The starting design is a 72-residue minibinder modelled against a glycosyl transferase family 1 protein from Synechococcus sp. BS56D; the target sequence may be only one domain of that protein. Nobody has measured binding here: every structure and every effect described is the output of a prediction model.

Target sequence: MKIFEYMLARKHIISAKTSSISEIGNEQHFFFYDIDSAESMDTALAASLLAIKKSDYTLPLKAYQHVTSSFTWDARVSRIVDLATQLY
Starting design: MSSSFFSSEHARIQREILRDRLKRIKKEAKELKKKGGSPSSSVASLLLELADYEDKNPGDDDEEVLDEIALV

Modelled complex:
């Protein structure tokens, strides 16, 4: 369940648009590419690099908000959220 | 060797792939900016904007950038 860990870590997520990933999120959360198109992967990577350079965390923050609100019933998400909120 | 070792090797390979693509994209962006003119596609527009940011920040650490990206 790496996708939840990445969303909770506020990573810029680059992903092929599979049915499994589409059940978790959409273009508001991830930089999608077509597995059959190298140009689309380059586009997704360029967009994420530019976002990082601009300090634009729109997609990572929306992904974080989505996983913490829509998947709170998942024990793995709850455990990771507890660790990420600095219980030290 | 355990599945933990294979997971580490997979992560290292993915990072190398991303690093190589990052270098290629940066090179393409610089070449596109040198040609001048208006971008003919959304990819070209992104590359030109990336080239402008690279000019303003030429010493950025690619490893720090790669740490912020996750490939699924």

In the predicted complex, the binder lays three helices and a short end strand against one face of the target. On helix 1, R21 and R24 form salt bridges with the target's D42, L22 meets L49, and I25 covers D42 and L45. On helix 2, V43 touches target E39 and T43, E49 pairs with K54, and E54 pairs with K53, as does D60 in the loop that follows. Helix 3 brings V65 and E68 to the target's I52. The binder's strand, I69 to V72, runs beside target strand residues H12 to S15, with hydrogen bonds between the two backbones.

This design is the first template. A mutant replaces the template only when it is predicted to bind better.

### V65L + I69Y + A70M

V65 on helix 3 touches target I52. In the strand, I69 lies on I14 and I52, while A70 meets Y6 and K11 and its backbone bonds with H12 and I14. Does the V65L + I69Y + A70M mutant gain or lose predicted affinity compared with the template?

It is predicted to lose a great deal. Yet Y69 gains target S48 and L49, with hydrogen bonds to S48 and to the backbone of L49; L65 adds K53, and M70 keeps A70's partners. The contacts don't explain the loss. Excess bulk in the strand is one possible reason, but the three mutations can't be separated. The template stays as it was.

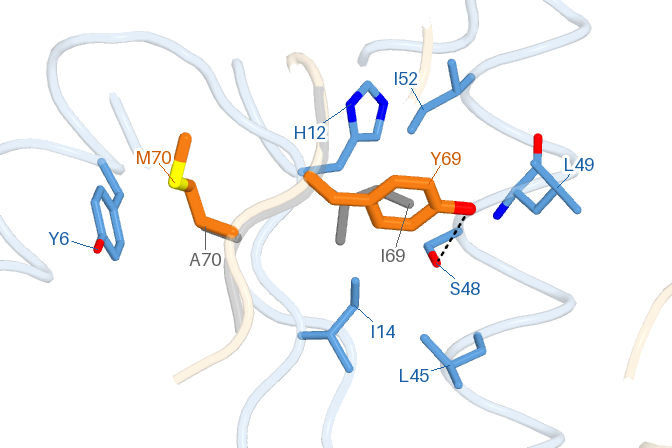
Close-up of I69Y and A70M, with old side chains gray, new ones orange and the target's residues blue, including Y6, I14, S48 and I52. Each close-up shows one of several predicted models, with close polar atoms joined by dashes; only those that persist from model to model count as bonds in the text.

### L22A + E49S + E54R

L22 rests on target L49. E49 touches L50 and forms a salt bridge with K54, and E54 does the same with K53. How does L22A + E49S + E54R change predicted binding?

It erodes it badly, by the model's reckoning. The mutant can't be placed with any confidence, so there are no new contacts to read. E54R probably contributes, since it sets a positive charge where the target already has positive K53, but its share of the loss is unknown. The template is kept.

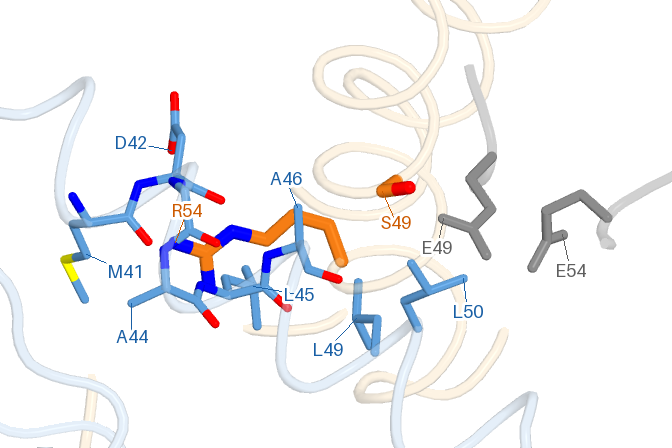
Close-up of E49S and E54R laid onto the earlier design's pose, with target residues including D42, L49 and L50.

### V72A

V72 is the binder's last residue. Its side chain touches target Y6 and S15, and its backbone bonds with that of I14. What is the impact of V72A on predicted binding strength?

Binding strength is predicted to be about the same. A72 gives up S15 but keeps Y6 and the backbone bonding with I14, while L46 elsewhere picks up target A47. A small side chain seems to be enough here. With no clear gain, V72 remains in the template.

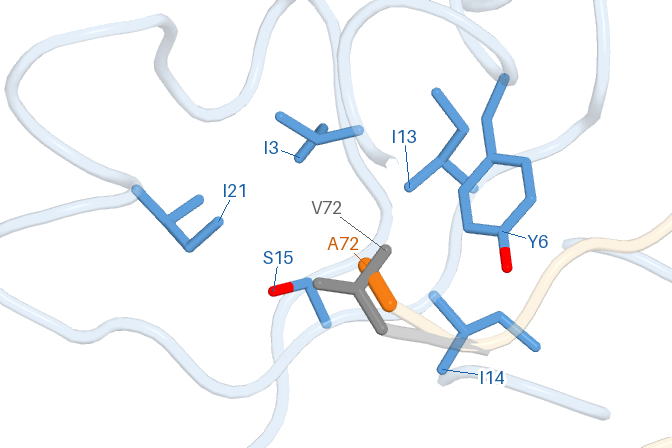
Close-up of V72A, with target residues including Y6, I14 and S15.

### R24D + L46I + E68L

R24 forms a salt bridge with target D42. L46 on helix 2 only grazes T43, A46, A47 and L50. E68 touches I52 and Y57, hydrogen-bonds to Y57, and pairs with H12 through its backbone. Is there any predicted binding penalty from R24D + L46I + E68L?

Yes, a plain one. D24 has no steady partner, I46 settles on target A46 and L50, and L68 keeps I52 and H12 but loses Y57. The salt bridge from D60 to K53 also goes. Placing a negative charge near negative D42 is a likely part of the cause, though the mutations act together. The template doesn't change.

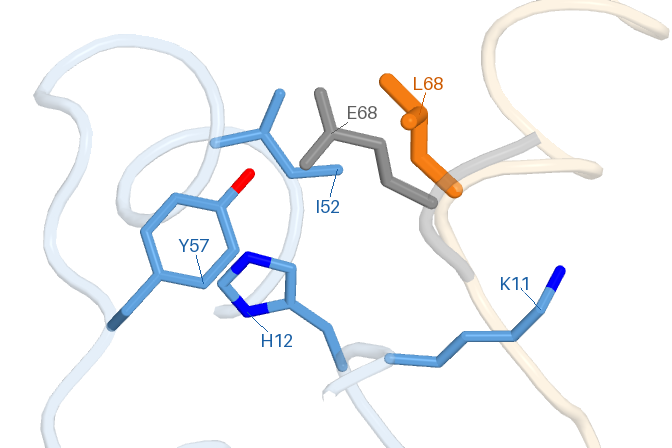
Close-up of E68L, with target residues K11, H12, I52 and Y57.

### L22Y + L47K + E54R

L22 still rests on target L49, L47 makes only slight contact with A46, and E54 holds its salt bridge with K53. Does the L22Y + L47K + E54R mutant gain or lose predicted affinity against the template?

It loses affinity, and heavily, according to the prediction. Again the model finds no trustworthy placement, so the new contacts are unknown. Like charges at R54 and target K53 offer a plausible reason, but L22Y and L47K could matter too. The template is retained.

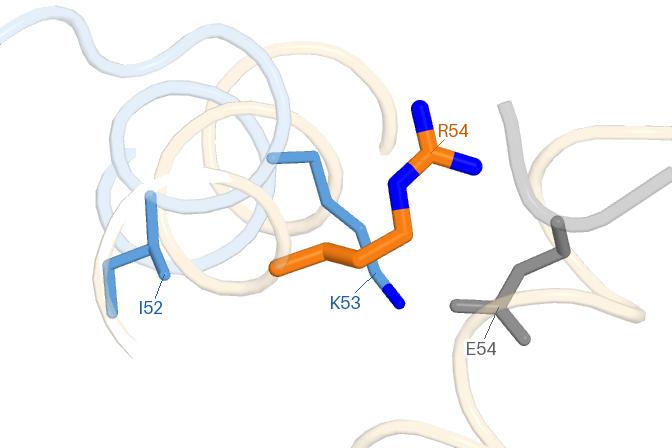
Close-up of E54R laid onto the earlier design's pose, with target residues I52 and K53.

### V43L

V43, near the start of helix 2, touches target E39 and T43. How does V43L change predicted binding?

It gives a plain boost, the model predicts. L43 exchanges E39 for D42 and keeps T43, while L46 also gains target A47. The slightly larger hydrophobic side chain probably covers this spot better. As the only mutation made, V43L can be credited with the gain, and the template now carries L43.

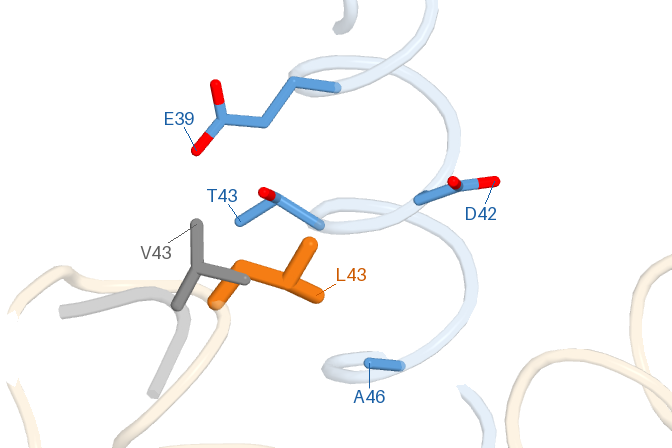
Close-up of V43L, with target residues E39, D42, T43 and A46.

### K26L + V65A + E68M

K26 on helix 1 has no steady target contact. V65 touches target L49 and I52, and E68 keeps its contacts with I52, Y57 and H12. What is the impact of K26L + V65A + E68M on predicted binding strength?

Binding strength is predicted to drop sharply. The pose is too uncertain to show what the new residues touch. M68 lacks the polar group that lets E68 hydrogen-bond to Y57, which may be part of the story; the combination can't show how large a part. The L43 template stands.

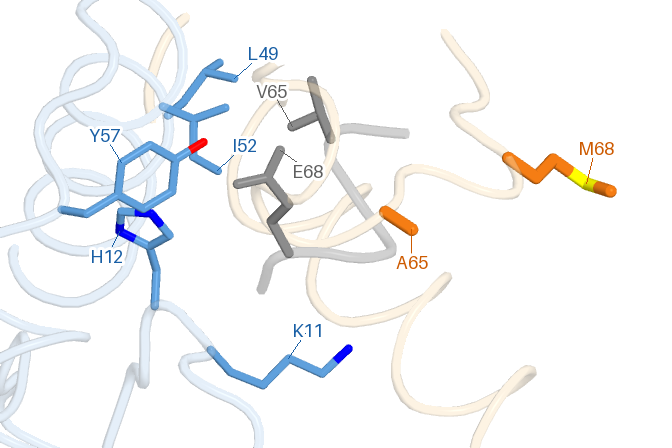
Close-up of V65A and E68M laid onto the earlier design's pose, with target residues including H12, I52 and Y57.

### V72L

In the L43 template, V72 touches target I3, Y6 and S15 and keeps its backbone bonding with I14. Is there any predicted binding penalty from V72L?

Yes, and a large one. L72 holds every one of those contacts and even adds I13, so the contacts alone don't account for the result. The extra bulk may be crowding a spot that tolerates the smaller alanine. V72 stays in the template.

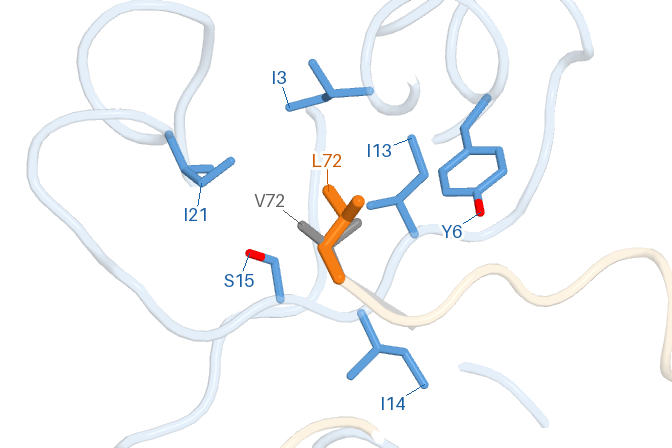
Close-up of V72L, with target residues including I3, Y6, I13 and S15.

### A70W

A70 sits in the strand against target Y6 and K11, its backbone bonded with H12 and I14. Does the A70W mutant gain or lose predicted affinity compared with the template?

It is predicted to lose affinity, by a plain margin. W70 meets the same residues and keeps the backbone bonding, but neighboring E68 no longer rests against Y57. A large aromatic side chain is probably too bulky for this position. Here the mutation stands alone, so the loss is its own. The template keeps A70.

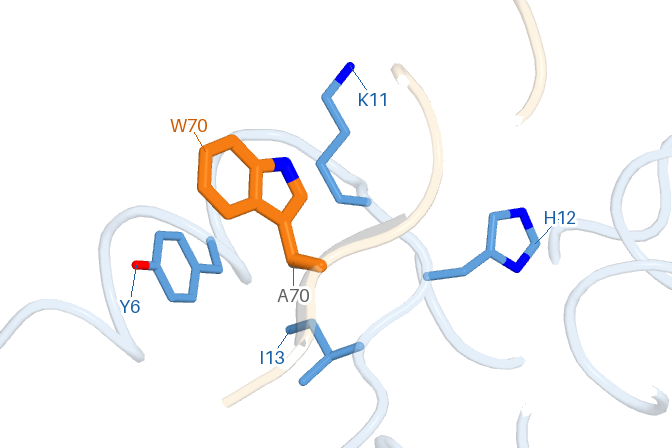
Close-up of A70W, with target residues Y6, K11, H12 and I13.

### L22M + E49D + L71F

L22 rests on target L49, E49 touches L50 and pairs with K54, and L71 in the strand covers I14 and M41. How does L22M + E49D + L71F change predicted binding?

It brings a plain improvement, on the model's estimate. M22 stays on L49, D49 keeps L50 but loses the salt bridge with K54, and F71 adds Y33 to its old partners. D60 also gains contact with K53. An aromatic residue near the target's aromatic Y33 may help, but no single mutation can claim the gain. All three join L43 in the template.

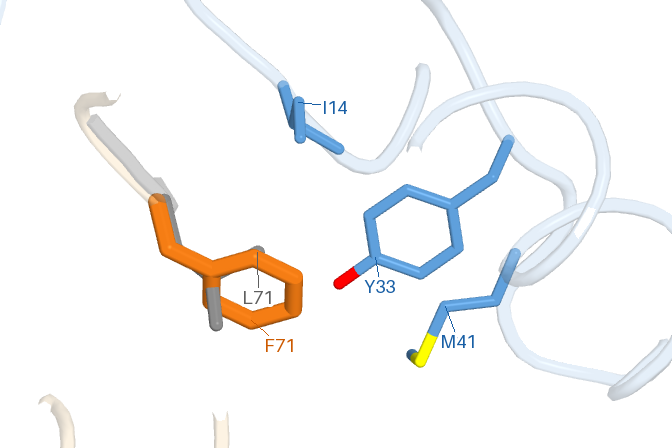
Close-up of L71F, with target residues I14, Y33 and M41.

### L43Y + E54D + I69Y

L43 now touches target D42, E54 contacts K53 and forms a salt bridge with it, and I69 lies on I14 and I52. What is the impact of L43Y + E54D + I69Y on predicted binding strength?

Binding strength is predicted to fall steeply. Y43 reaches D42, T43 and A46, and D54 keeps the salt bridge. Y69 adds L45 and S48, with hydrogen bonds to S48 and to the backbones of L45 and L49. More contacts, then, but a worse prediction. Y69's bulk is a possible culprit, though nothing here isolates it. The template is unchanged.

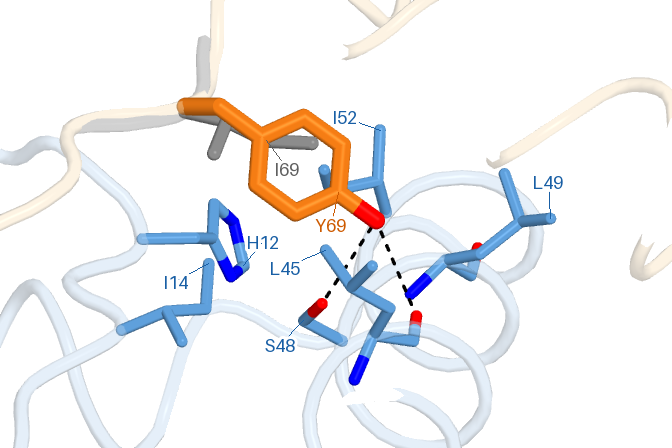
Close-up of I69Y, with target residues including I14, L45, S48 and I52.

### I25L + E68N + A70I

I25 on helix 1 covers target D42 and L45. E68 contacts I52 and Y57, and A70 contacts Y6 and K11. Is there any predicted binding penalty from I25L + E68N + A70I?

Yes, a plain penalty. L25 adds target A46 and I70 keeps A70's partners, but N68 holds only I52 and the backbone bonding with H12. Asparagine's shorter side chain probably fails to reach Y57, which may explain part of the loss. The template keeps its residues at all three positions.

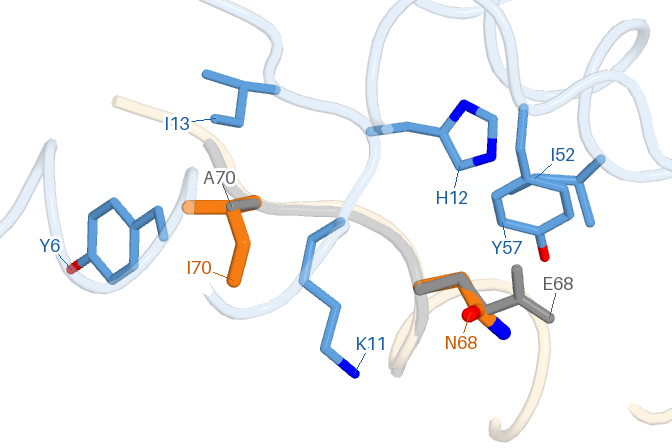
Close-up of E68N and A70I, with target residues including Y6, K11, I52 and Y57.

### E68Q

E68 touches target I52 and Y57, hydrogen-bonds to Y57, and pairs with H12 through its backbone. Does the E68Q mutant gain or lose predicted affinity against the template?

Neither; predicted affinity is about conserved. Q68 still touches I52, hydrogen-bonds to Y57 and pairs with H12. The backbones of N57 and V72 also gain hydrogen bonds, to target K53 and Y33. Glutamine is about the same size as glutamate and also polar, so the negative charge itself seems dispensable. The template keeps E68.

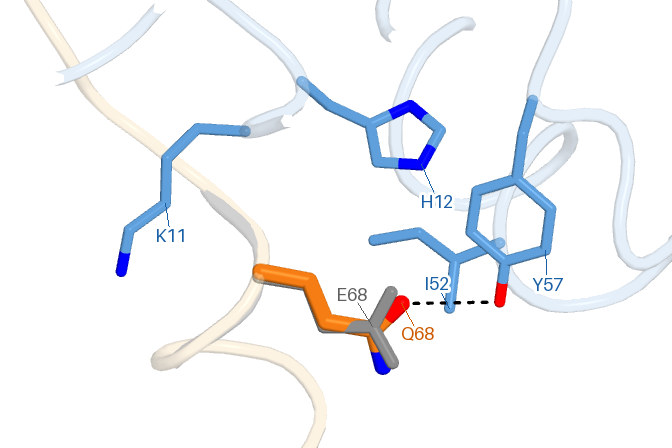
Close-up of E68Q, with target residues K11, H12, I52 and Y57.

### D49E + V65I + F71L

D49 touches target L50, V65 touches I52, and F71 covers I14, Y33 and M41. Two of these mutations restore the starting residues. How does D49E + V65I + F71L change predicted binding?

It leaves it about as it is, the model suggests. E49 regains the salt bridge with K54, I65 stays on I52, and L71 loses Y33. L18 and R21 also let go of L45. Gains and losses may be cancelling out, so the worth of D49 or F71 alone remains open. The template stays put.

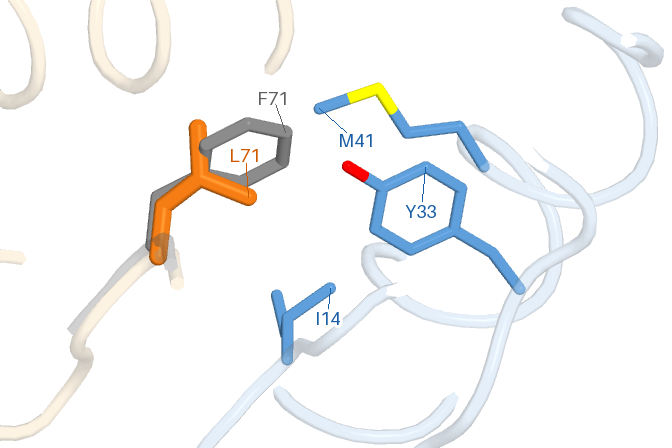
Close-up of F71L, with target residues I14, Y33 and M41.

### V72A on the current template

The template now has M22, L43, D49 and F71, and V72 again touches target Y6 and S15. What is the impact of V72A on predicted binding strength in this setting?

Binding strength is predicted to be essentially unaffected. A72 loses S15 but keeps Y6 and the backbone bonding with I14, as it does in the starting design. The valine's extra size seems to add little. V72 is kept.

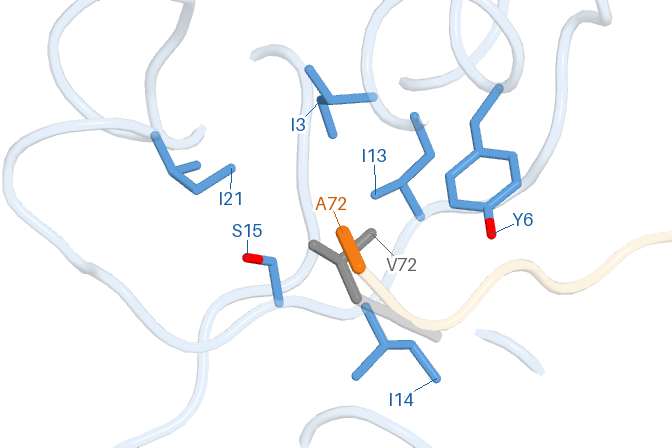
Close-up of V72A, with target residues including Y6, I14 and S15.

### I25L

I25 covers target D42 and L45, this time with no other position altered. Is there any predicted binding penalty from I25L?

None, and no bonus either. L25 keeps both partners and adds A46, while R21 loses its contact with L45. Leucine and isoleucine are alike in size and greasiness, which probably explains the even result. It also makes I25L an unlikely main cause of the loss seen with E68N + A70I. I25 stays in the template.

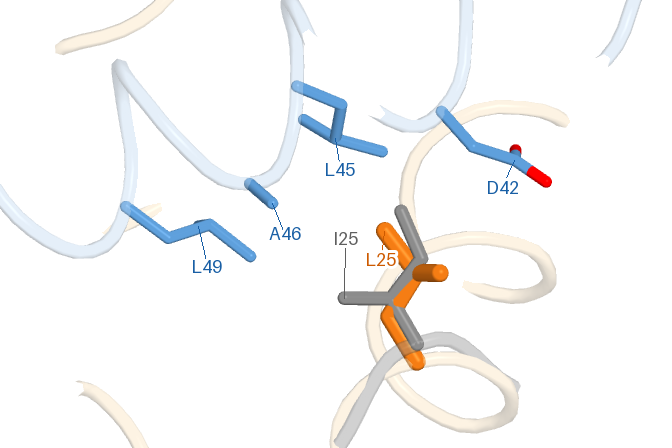
Close-up of I25L, with target residues D42, L45, A46 and L49.

### F5I

F5 lies early in helix 1 and has no steady contact with the target. Does the F5I mutant gain or lose predicted affinity compared with the template?

Neither; the prediction is about level. I5 has no steady target contact either, so a swap between two hydrophobic residues here probably has little to act on. The template keeps F5.

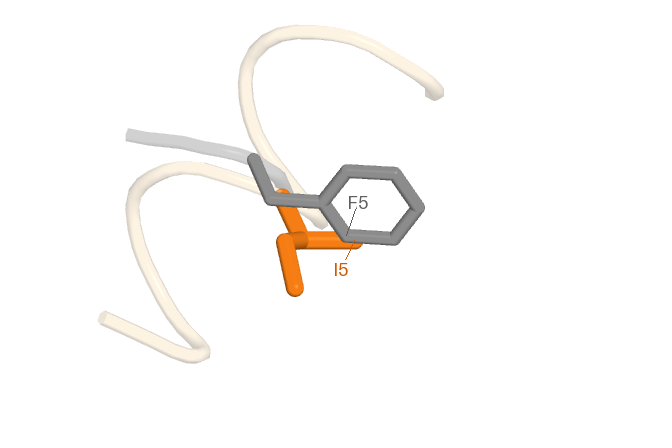
Close-up of F5I, with no target residue close enough to be drawn.

### R21Y + E68L + A70Q

R21 touches target M41 and L45 and forms a salt bridge with D42. E68 hydrogen-bonds to Y57, and A70 meets Y6 and K11. How does R21Y + E68L + A70Q change predicted binding?

It erodes it severely, according to the model. Y21 keeps M41 and L45 but has only a hydrogen bond to D42, L68 loses Y57, and Q70 keeps A70's partners. F71 also loses Y33. Losing the positive charge opposite D42 is a likely contributor, though the blame is shared among three mutations. The template holds.

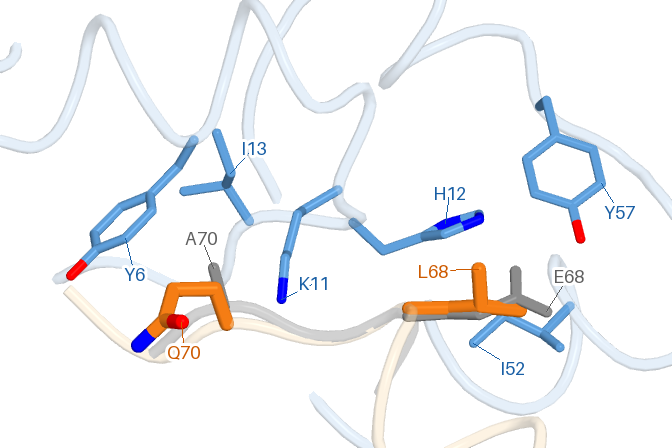
Close-up of E68L and A70Q, with target residues including Y6, H12, I52 and Y57.

### The design that stands

The best design is the template carrying L22M + V43L + E49D + L71F, predicted to bind far better than the starting design.

Final design: MSSSFFSSEHARIQREILRDRMKRIKKEAKELKKKGGSPSSSLASLLLDLADYEDKNPGDDDEEVLDEIAFV

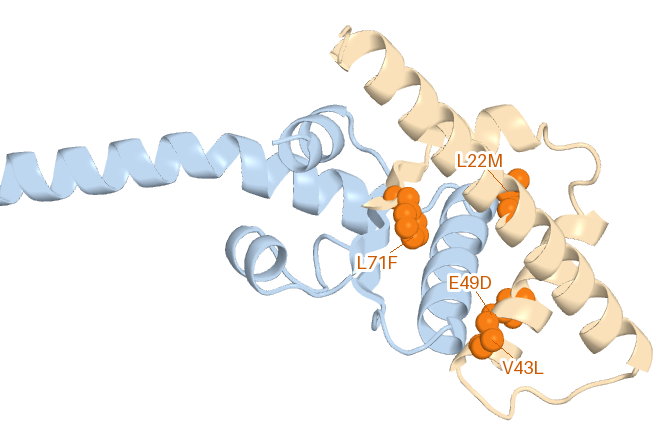
The whole final complex, with the target pale blue, the binder pale orange, and the side chains that differ from the start shown as orange spheres.

### What this target wants from a binder

The predictions favor a binder that matches the target's charges and fills its greasy patches without overfilling them. On helix 1, positive residues at 21 and 24 suit the target's D42, though their replacements are tried only in combination. Position 25 accepts isoleucine or leucine against L45, and methionine at 22 works against L49 as part of an improved set.

On helix 2, leucine at 43 is the best-supported single choice. An acidic residue at 54 faces K53; arginine there appears only in mutants predicted to do much worse, and even aspartate comes in a losing combination, so glutamate is the safer pick. Position 49 can be aspartate or glutamate, with no clear preference.

On helix 3, position 68 wants a polar side chain long enough to hydrogen-bond to Y57: glutamate or glutamine, rather than leucine or asparagine. At 65, valine suits I52, and isoleucine appears tolerable.

The strand depends on backbone pairing with H12 and I14, and on modest side chains. The predictions favor alanine at 70, with tryptophan a clear poor choice and other larger residues found only in losing combinations. They favor valine or alanine at 72, but not leucine. Isoleucine at 69 looks safer than tyrosine, and position 71 takes phenylalanine or leucine. Above all, added contacts alone are no guide to a better prediction, as both Y69 and L72 show.